User: Which surface of the biotin/lipoyl-binding carrier protein from Actinomycetes does this 87-residue minibinder cover?

Target: MAARERVSHRYAAKRNPTSKETGMSDEIRAEMVANVWKITTEVGAEVSEGDTLVILESMKMEIPVVAESEGTVSRIAVNEGDVVQEGDLIAVIG

Starting binder: SVRKLLNFLERLVEQALRRLYSDPDARKNEELLSRARKLLRRIREIKGIRDLDEARRLYQEAKAELRELIRKMQAFREEVERRRAAR

In silico complex, binder last:
Amino acid sequence: MAARERVSHRYAAKRNPTSKETGMSDEIRAEMVANVWKITTEVGAEVSEGDTLVILESMKMEIPVVAESEGTVSRIAVNEGDVVQEGDLIAVIG
Amino acid sequence: SVRKLLNFLERLVEQALRRLYSDPDARKNEELLSRARKLLRRIREIKGIRDLDEARRLYQEAKAELRELIRKMQAFREEVERRRAAR
């Protein structure tokens, strides 16, 4: 009833949140096998495009995982030192 | 901004090229090198696009290609390691 003020995804509706509606939250998943080197954000943080959330390491490359949309970090599914596989959830925005 | 995302991709591809050139086996892999160089040129071209929606769409394509490049680099490294272990 009241909390229908979601704004970002539906430009006409800062109505209800994307997280309750399908496809509105952004699930960020590992694209390859890597080590979680550093977590640089936290649940509740506001992020914008290009903000780094996590830094992965693979083949001696530092691979920042960045936000591709504006939103609030609602979940961080990894810990520093973890090994992730392709498809593993890293974080959720929204 | 999409420019920040494109700068990030550019730096990552440059890092990938450095890794390819520094590895004795990988620097002989012309397919990987060609892919990396081509992707770097493409990202630099995309950075010149002023239409933000177009740039954002092309960023997603470049990101997917970078993911594929890195997966191929990982697969190549594993193949080299398997050949070593087998003999």

Advisor: Its first and third helices lie across strands and loops that present a methionine-rich patch and several acidic side chains. All structures and binding effects here are computed predictions, not laboratory measurements.

User: Suppose Lys63Gly is introduced into the binder. What happens to binding?

Advisor: It is predicted to weaken. Lys63, on the third helix, forms salt bridges with the target's Glu31 and Glu68. Glycine has no side chain to reach them, and binder Tyr59 also stops resting against Glu68. The start remains the running best.

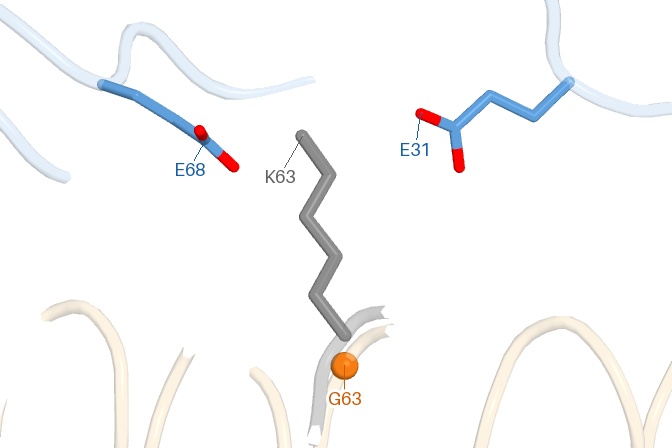
Lys63Gly, with the old side chain gray, the new residue orange, and target Glu31 and Glu68 blue. Throughout, dashed lines are the polar contacts of just the one model drawn; only those that persist from model to model count as bonds in the text.

User: Is the Lys63Leu variant predicted to be the better binder?

Advisor: No, it is predicted to be far worse. Leucine touches target Glu31 but cannot pair with its charge, and binder Tyr59 loses its hydrogen bond to target Glu68. New contacts elsewhere apparently fail to compensate, so lysine stays.

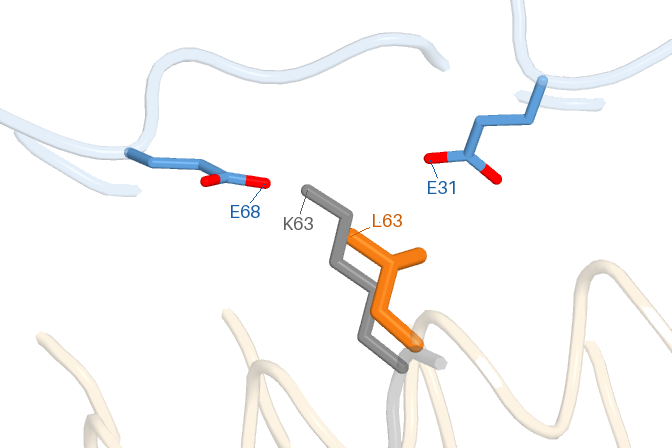
Lys63Leu beside target Glu31 and Glu68.

User: Describe the change in predicted affinity from Gln15His.

Advisor: Predicted affinity falls sharply. Gln15, on the first helix, lies against target Met61 and hydrogen-bonds to the backbone of Glu62. Histidine keeps only the methionine contact, perhaps because its ring cannot place a donor where the flexible amide does. Glutamine stays.

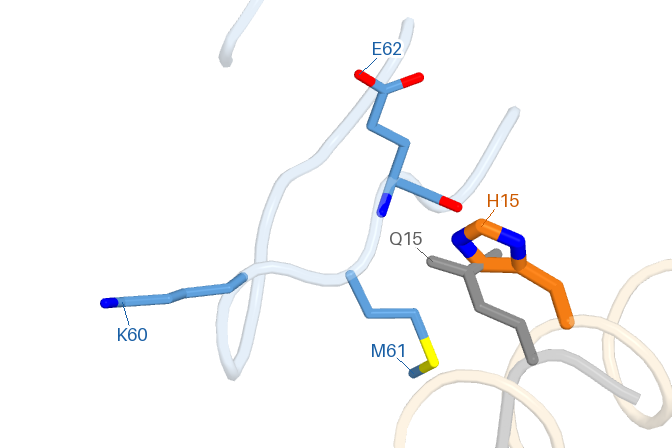
Gln15His with target Lys60, Met61 and Glu62.

User: Would Ile70Leu bind more weakly than the running best, or more strongly?

Advisor: More strongly, by prediction. Isoleucine at this third-helix position touches target Met32, whereas leucine also reaches Met59 and Met61. Branching farther from the backbone seems to fit this nonpolar patch better. Binder Arg77 also gains contact with Met59, and Ile70Leu joins the running best.

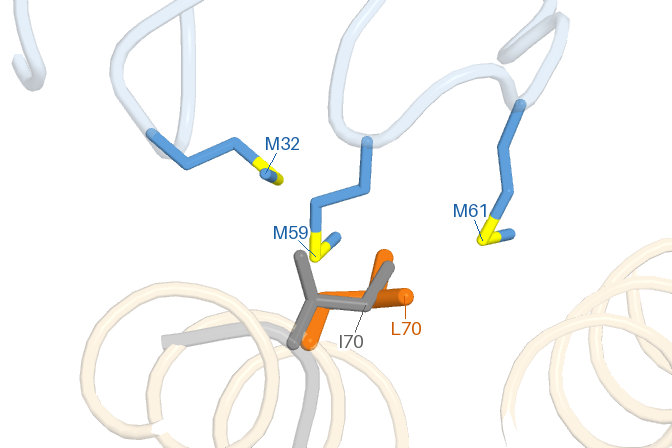
Ile70Leu among target Met32, Met59 and Met61.

User: Suppose Leu5Ala is introduced. What happens?

Advisor: Binding is expected to weaken. Leu5, early in the first helix, rests on target Glu49, while alanine only grazes Gly50 and Val66. A methyl group probably covers too little surface, so leucine is retained.

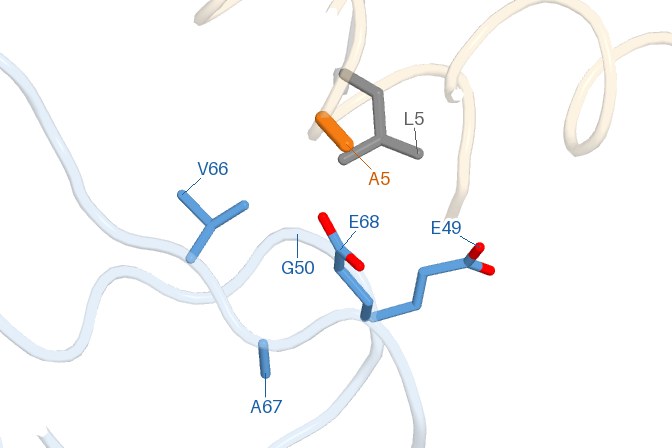
Leu5Ala near target Glu49, Gly50 and Val66.

User: Is Leu12His predicted to bind better?

Advisor: No, it is predicted to be much worse. Leu12, on the first helix, sits against target Met61 and Ile63. Histidine touches Ile63 and Pro64 instead, and binder Ala16 and Leu70 also lose Met61. A polar ring may unsettle this hydrophobic cluster. Leucine stays.

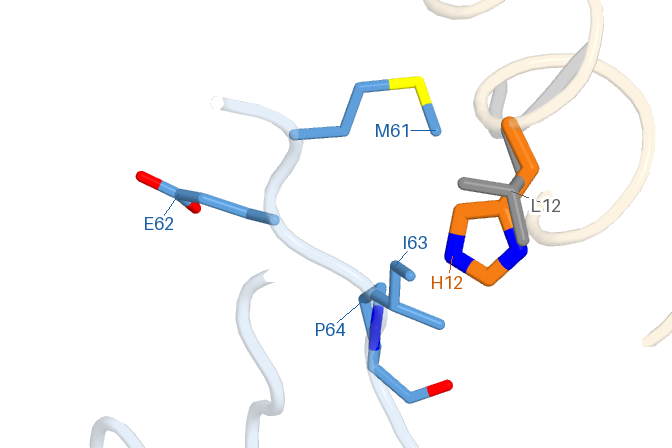
Leu12His with target Met61, Ile63 and Pro64.

User: How does predicted affinity change with Lys4Gly and Arg67Glu together?

Advisor: Predicted affinity drops steeply, and the pair is discarded. Binder Lys4 touches target Gly50 and pairs with Asp51, while binder Arg67 lies against target Glu31. The variant cannot be placed reliably on the target, so its contacts are unknown. Glycine could loosen the first helix and glutamate could repel Glu31, but this round cannot separate their effects.

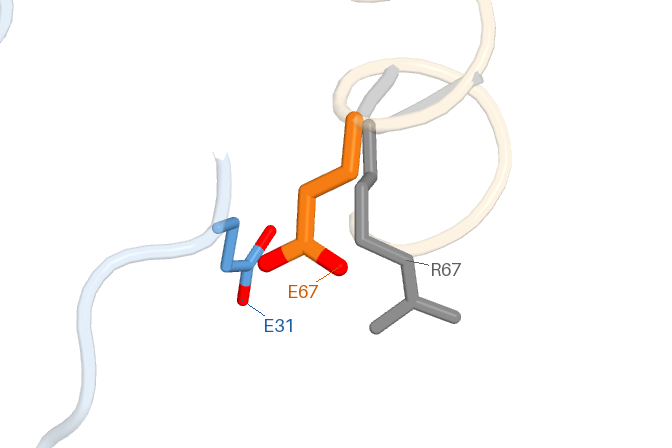
Arg67Glu near target Glu31, with the variant overlaid on the earlier design's pose.

User: Would Lys63Val be weaker or stronger than the running best?

Advisor: Far weaker, the prediction says. Valine makes no lasting target contact, forfeiting the salt bridges to Glu31 and Glu68. Glycine, leucine and valine all lack lysine's positive charge, a plausible common cause. Lysine stays.

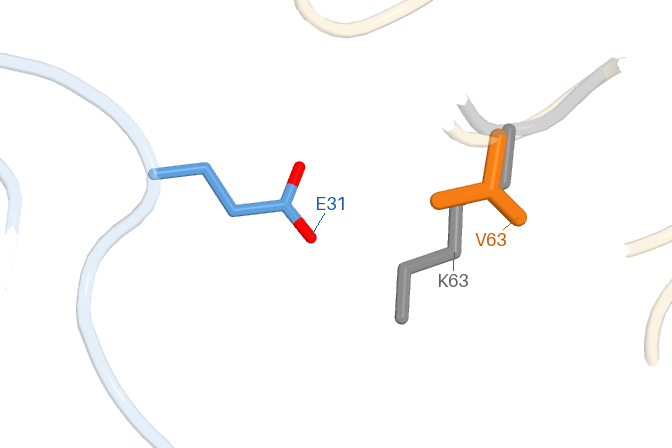
Lys63Val near target Glu31, with the old binder overlaid on the new pose.

User: Suppose Lys4Arg and Phe8Val go in together. What happens to binding?

Advisor: It is predicted to improve. Arginine keeps lysine's contacts with target Gly50 and Asp51 and adds a hydrogen bond to the backbone of Glu49. One helical turn along, valine touches target Pro64 and Val66, as the bulkier phenylalanine does. Neither substitution can take the credit alone, and both enter the running best.

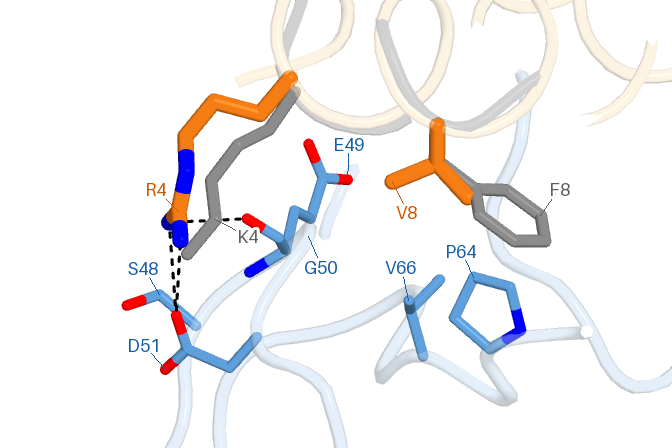
Lys4Arg and Phe8Val with target Glu49, Gly50, Asp51, Pro64 and Val66, the old binder overlaid on the new pose.

User: Is the variant with Arg4Lys and Tyr59Leu predicted to be better?

Advisor: No, it is predicted to be worse. Lysine gives up the backbone hydrogen bond to target Glu49. On the third helix, leucine loses tyrosine's hydrogen bond and packing with target Glu68. Either loss could matter, and neither substitution is kept.

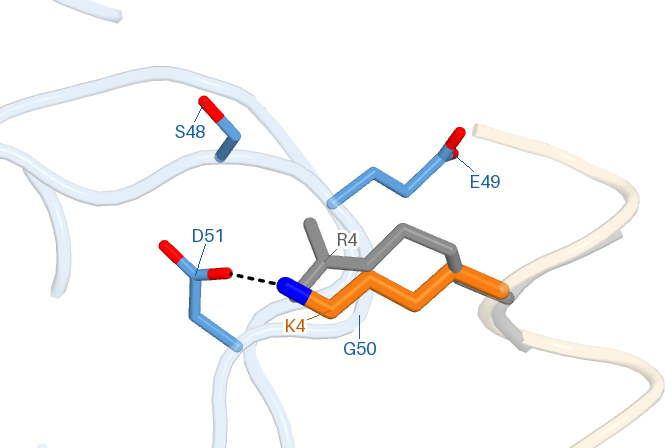
Arg4Lys beside target Glu49, Gly50 and Asp51.

User: Describe what Arg77Phe does to predicted affinity.

Advisor: Predicted affinity rises. Both side chains, late in the third helix, lean on target Met59, but an aromatic ring is plausibly the better partner for methionine. Binder Arg67 also gains a salt bridge to target Glu31, while some first-helix packing shifts. Phe77 is carried forward.

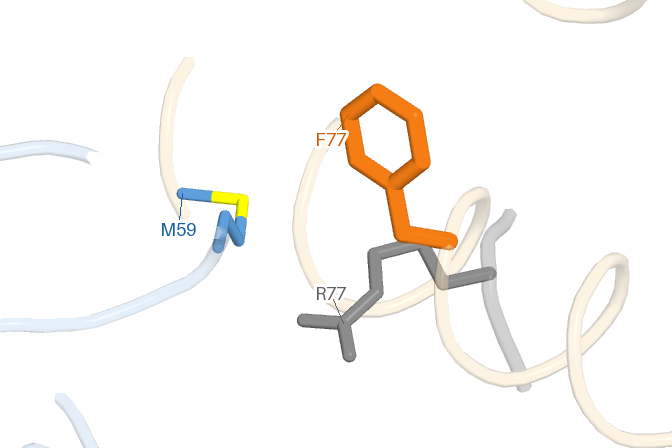
Arg77Phe next to target Met59.

User: Would Gln15Trp bind more weakly or more strongly?

Advisor: More weakly, as modelled. Tryptophan still touches target Met61 and Glu62 but, like histidine, loses the hydrogen bond to the Glu62 backbone, suggesting that bond matters. Binder Leu70 also loses contact with Met61. Glutamine stays.

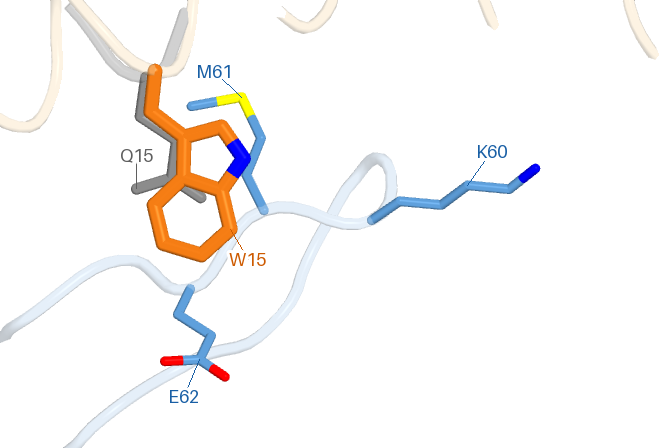
Gln15Trp with target Lys60, Met61 and Glu62.

User: Suppose the binder takes Arg4His. What follows?

Advisor: Little change in binding is predicted. Histidine preserves the contacts with target Gly50 and the Glu49 backbone but lacks the salt bridge to Asp51, which therefore appears dispensable here. The running best keeps arginine.

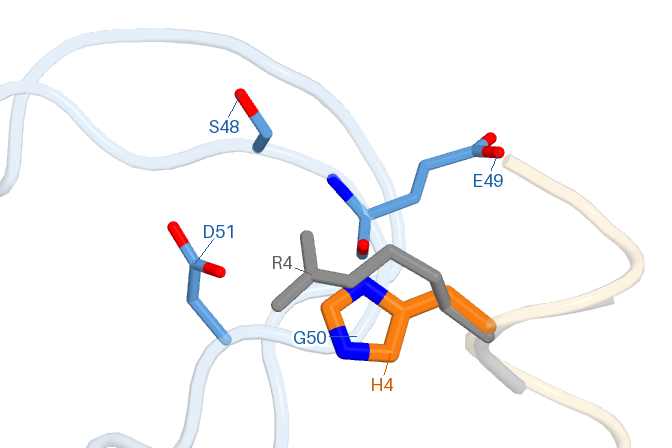
Arg4His beside target Glu49, Gly50 and Asp51.

User: Is Leu5Lys with Arg71Met predicted to be better?

Advisor: No, it is predicted to be comparable. Lysine keeps leucine's packing against target Glu49 and Glu68, adding salt bridges to them and a hydrogen bond to the Glu68 backbone. On the third helix, methionine only brushes the target, losing arginine's salt bridge to Glu86 and hydrogen bond to the Glu31 backbone. Gains and losses may cancel, and neither substitution is adopted.

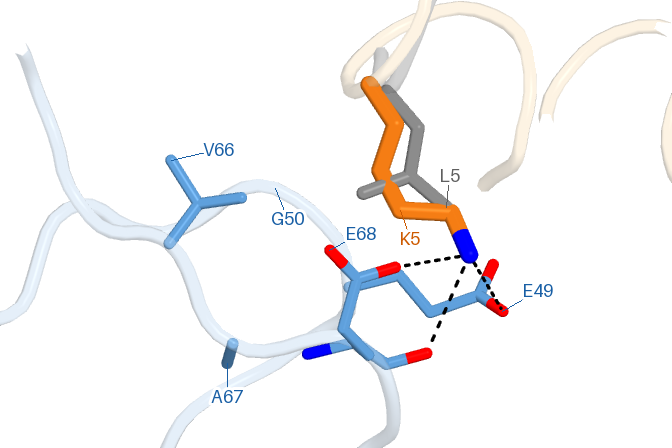
Leu5Lys near target Glu49 and Glu68.

User: What happens to predicted affinity with Arg11Glu and Gln60Arg?

Advisor: Predicted affinity holds steady. Binder position 11, on the first helix, has no persistent target contact with either side chain. Gln60, on the third, merely skims target Glu68, and arginine finds no lasting partner. The running best is unchanged.

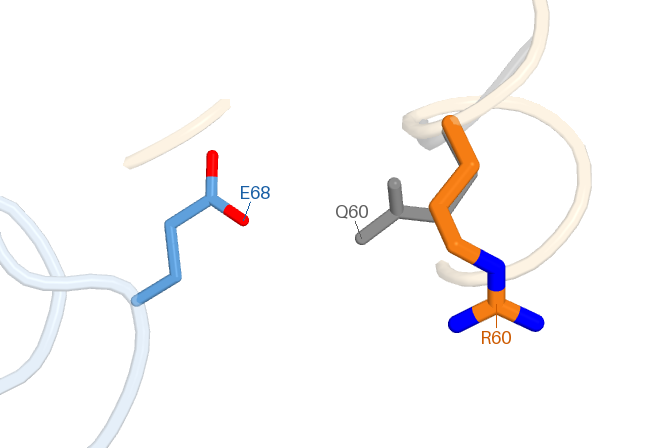
Gln60Arg near target Glu68.

User: Would Val2Ile with Tyr59Arg bind more weakly or more strongly?

Advisor: Probably neither, as the predictions are roughly equal. Valine and isoleucine at the binder's tip both scarcely reach target Glu49. Arginine replaces tyrosine's hydrogen bond and packing at target Glu68 with a salt bridge, possibly an even trade. Neither is kept.

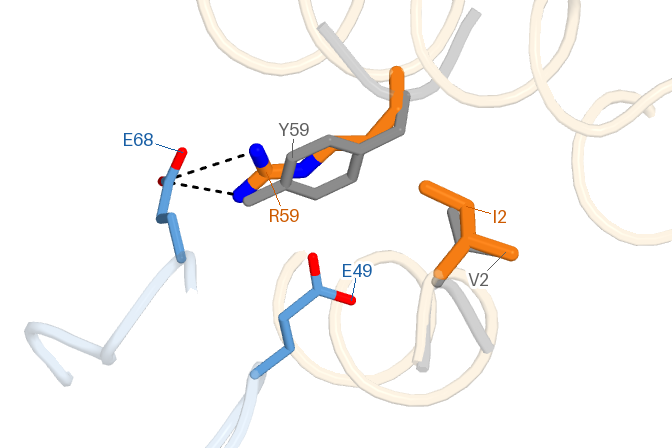
Tyr59Arg and Val2Ile with target Glu49 and Glu68.

User: Which design is best overall?

Advisor: The one carrying Lys4Arg, Phe8Val, Ile70Leu and Arg77Phe. It is predicted to bind far better than the start, and its interface is modelled with confidence.

Final binder: SVRRLLNVLERLVEQALRRLYSDPDARKNEELLSRARKLLRRIREIKGIRDLDEARRLYQEAKAELRELLRKMQAFFEEVERRRAAR

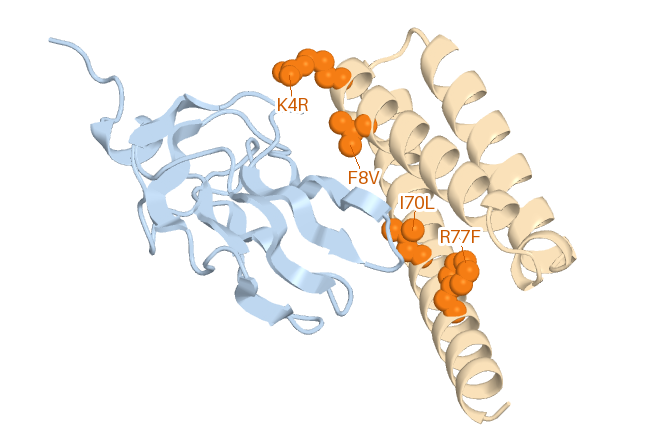
The final complex, with the target pale blue, the binder pale orange, and side chains that differ from the start as orange spheres.

User: What does this target want from a binder?

Advisor: The predictions favor well-fitted nonpolar side chains over the hydrophobic patch: binder Leu70 among target Met32, Met59 and Met61, binder Phe77 on Met59, and binder Leu12 against target Ile63. Nearby, they favor glutamine at binder position 15, bonded to the target's backbone.

For the acidic surface, they favor binder Lys63 bridging target Glu31 and Glu68, with tyrosine or perhaps arginine at binder position 59 also engaging Glu68. On the first helix, arginine or histidine suits position 4, position 5 seems to need more reach than alanine offers, and valine serves at position 8 alongside Arg4.

They disfavor uncharged replacements for binder Lys63, histidine at position 12, and rings at position 15 that sacrifice the hydrogen bond. Lys4Gly with Arg67Glu, and Arg4Lys with Tyr59Leu, are disfavored as pairs.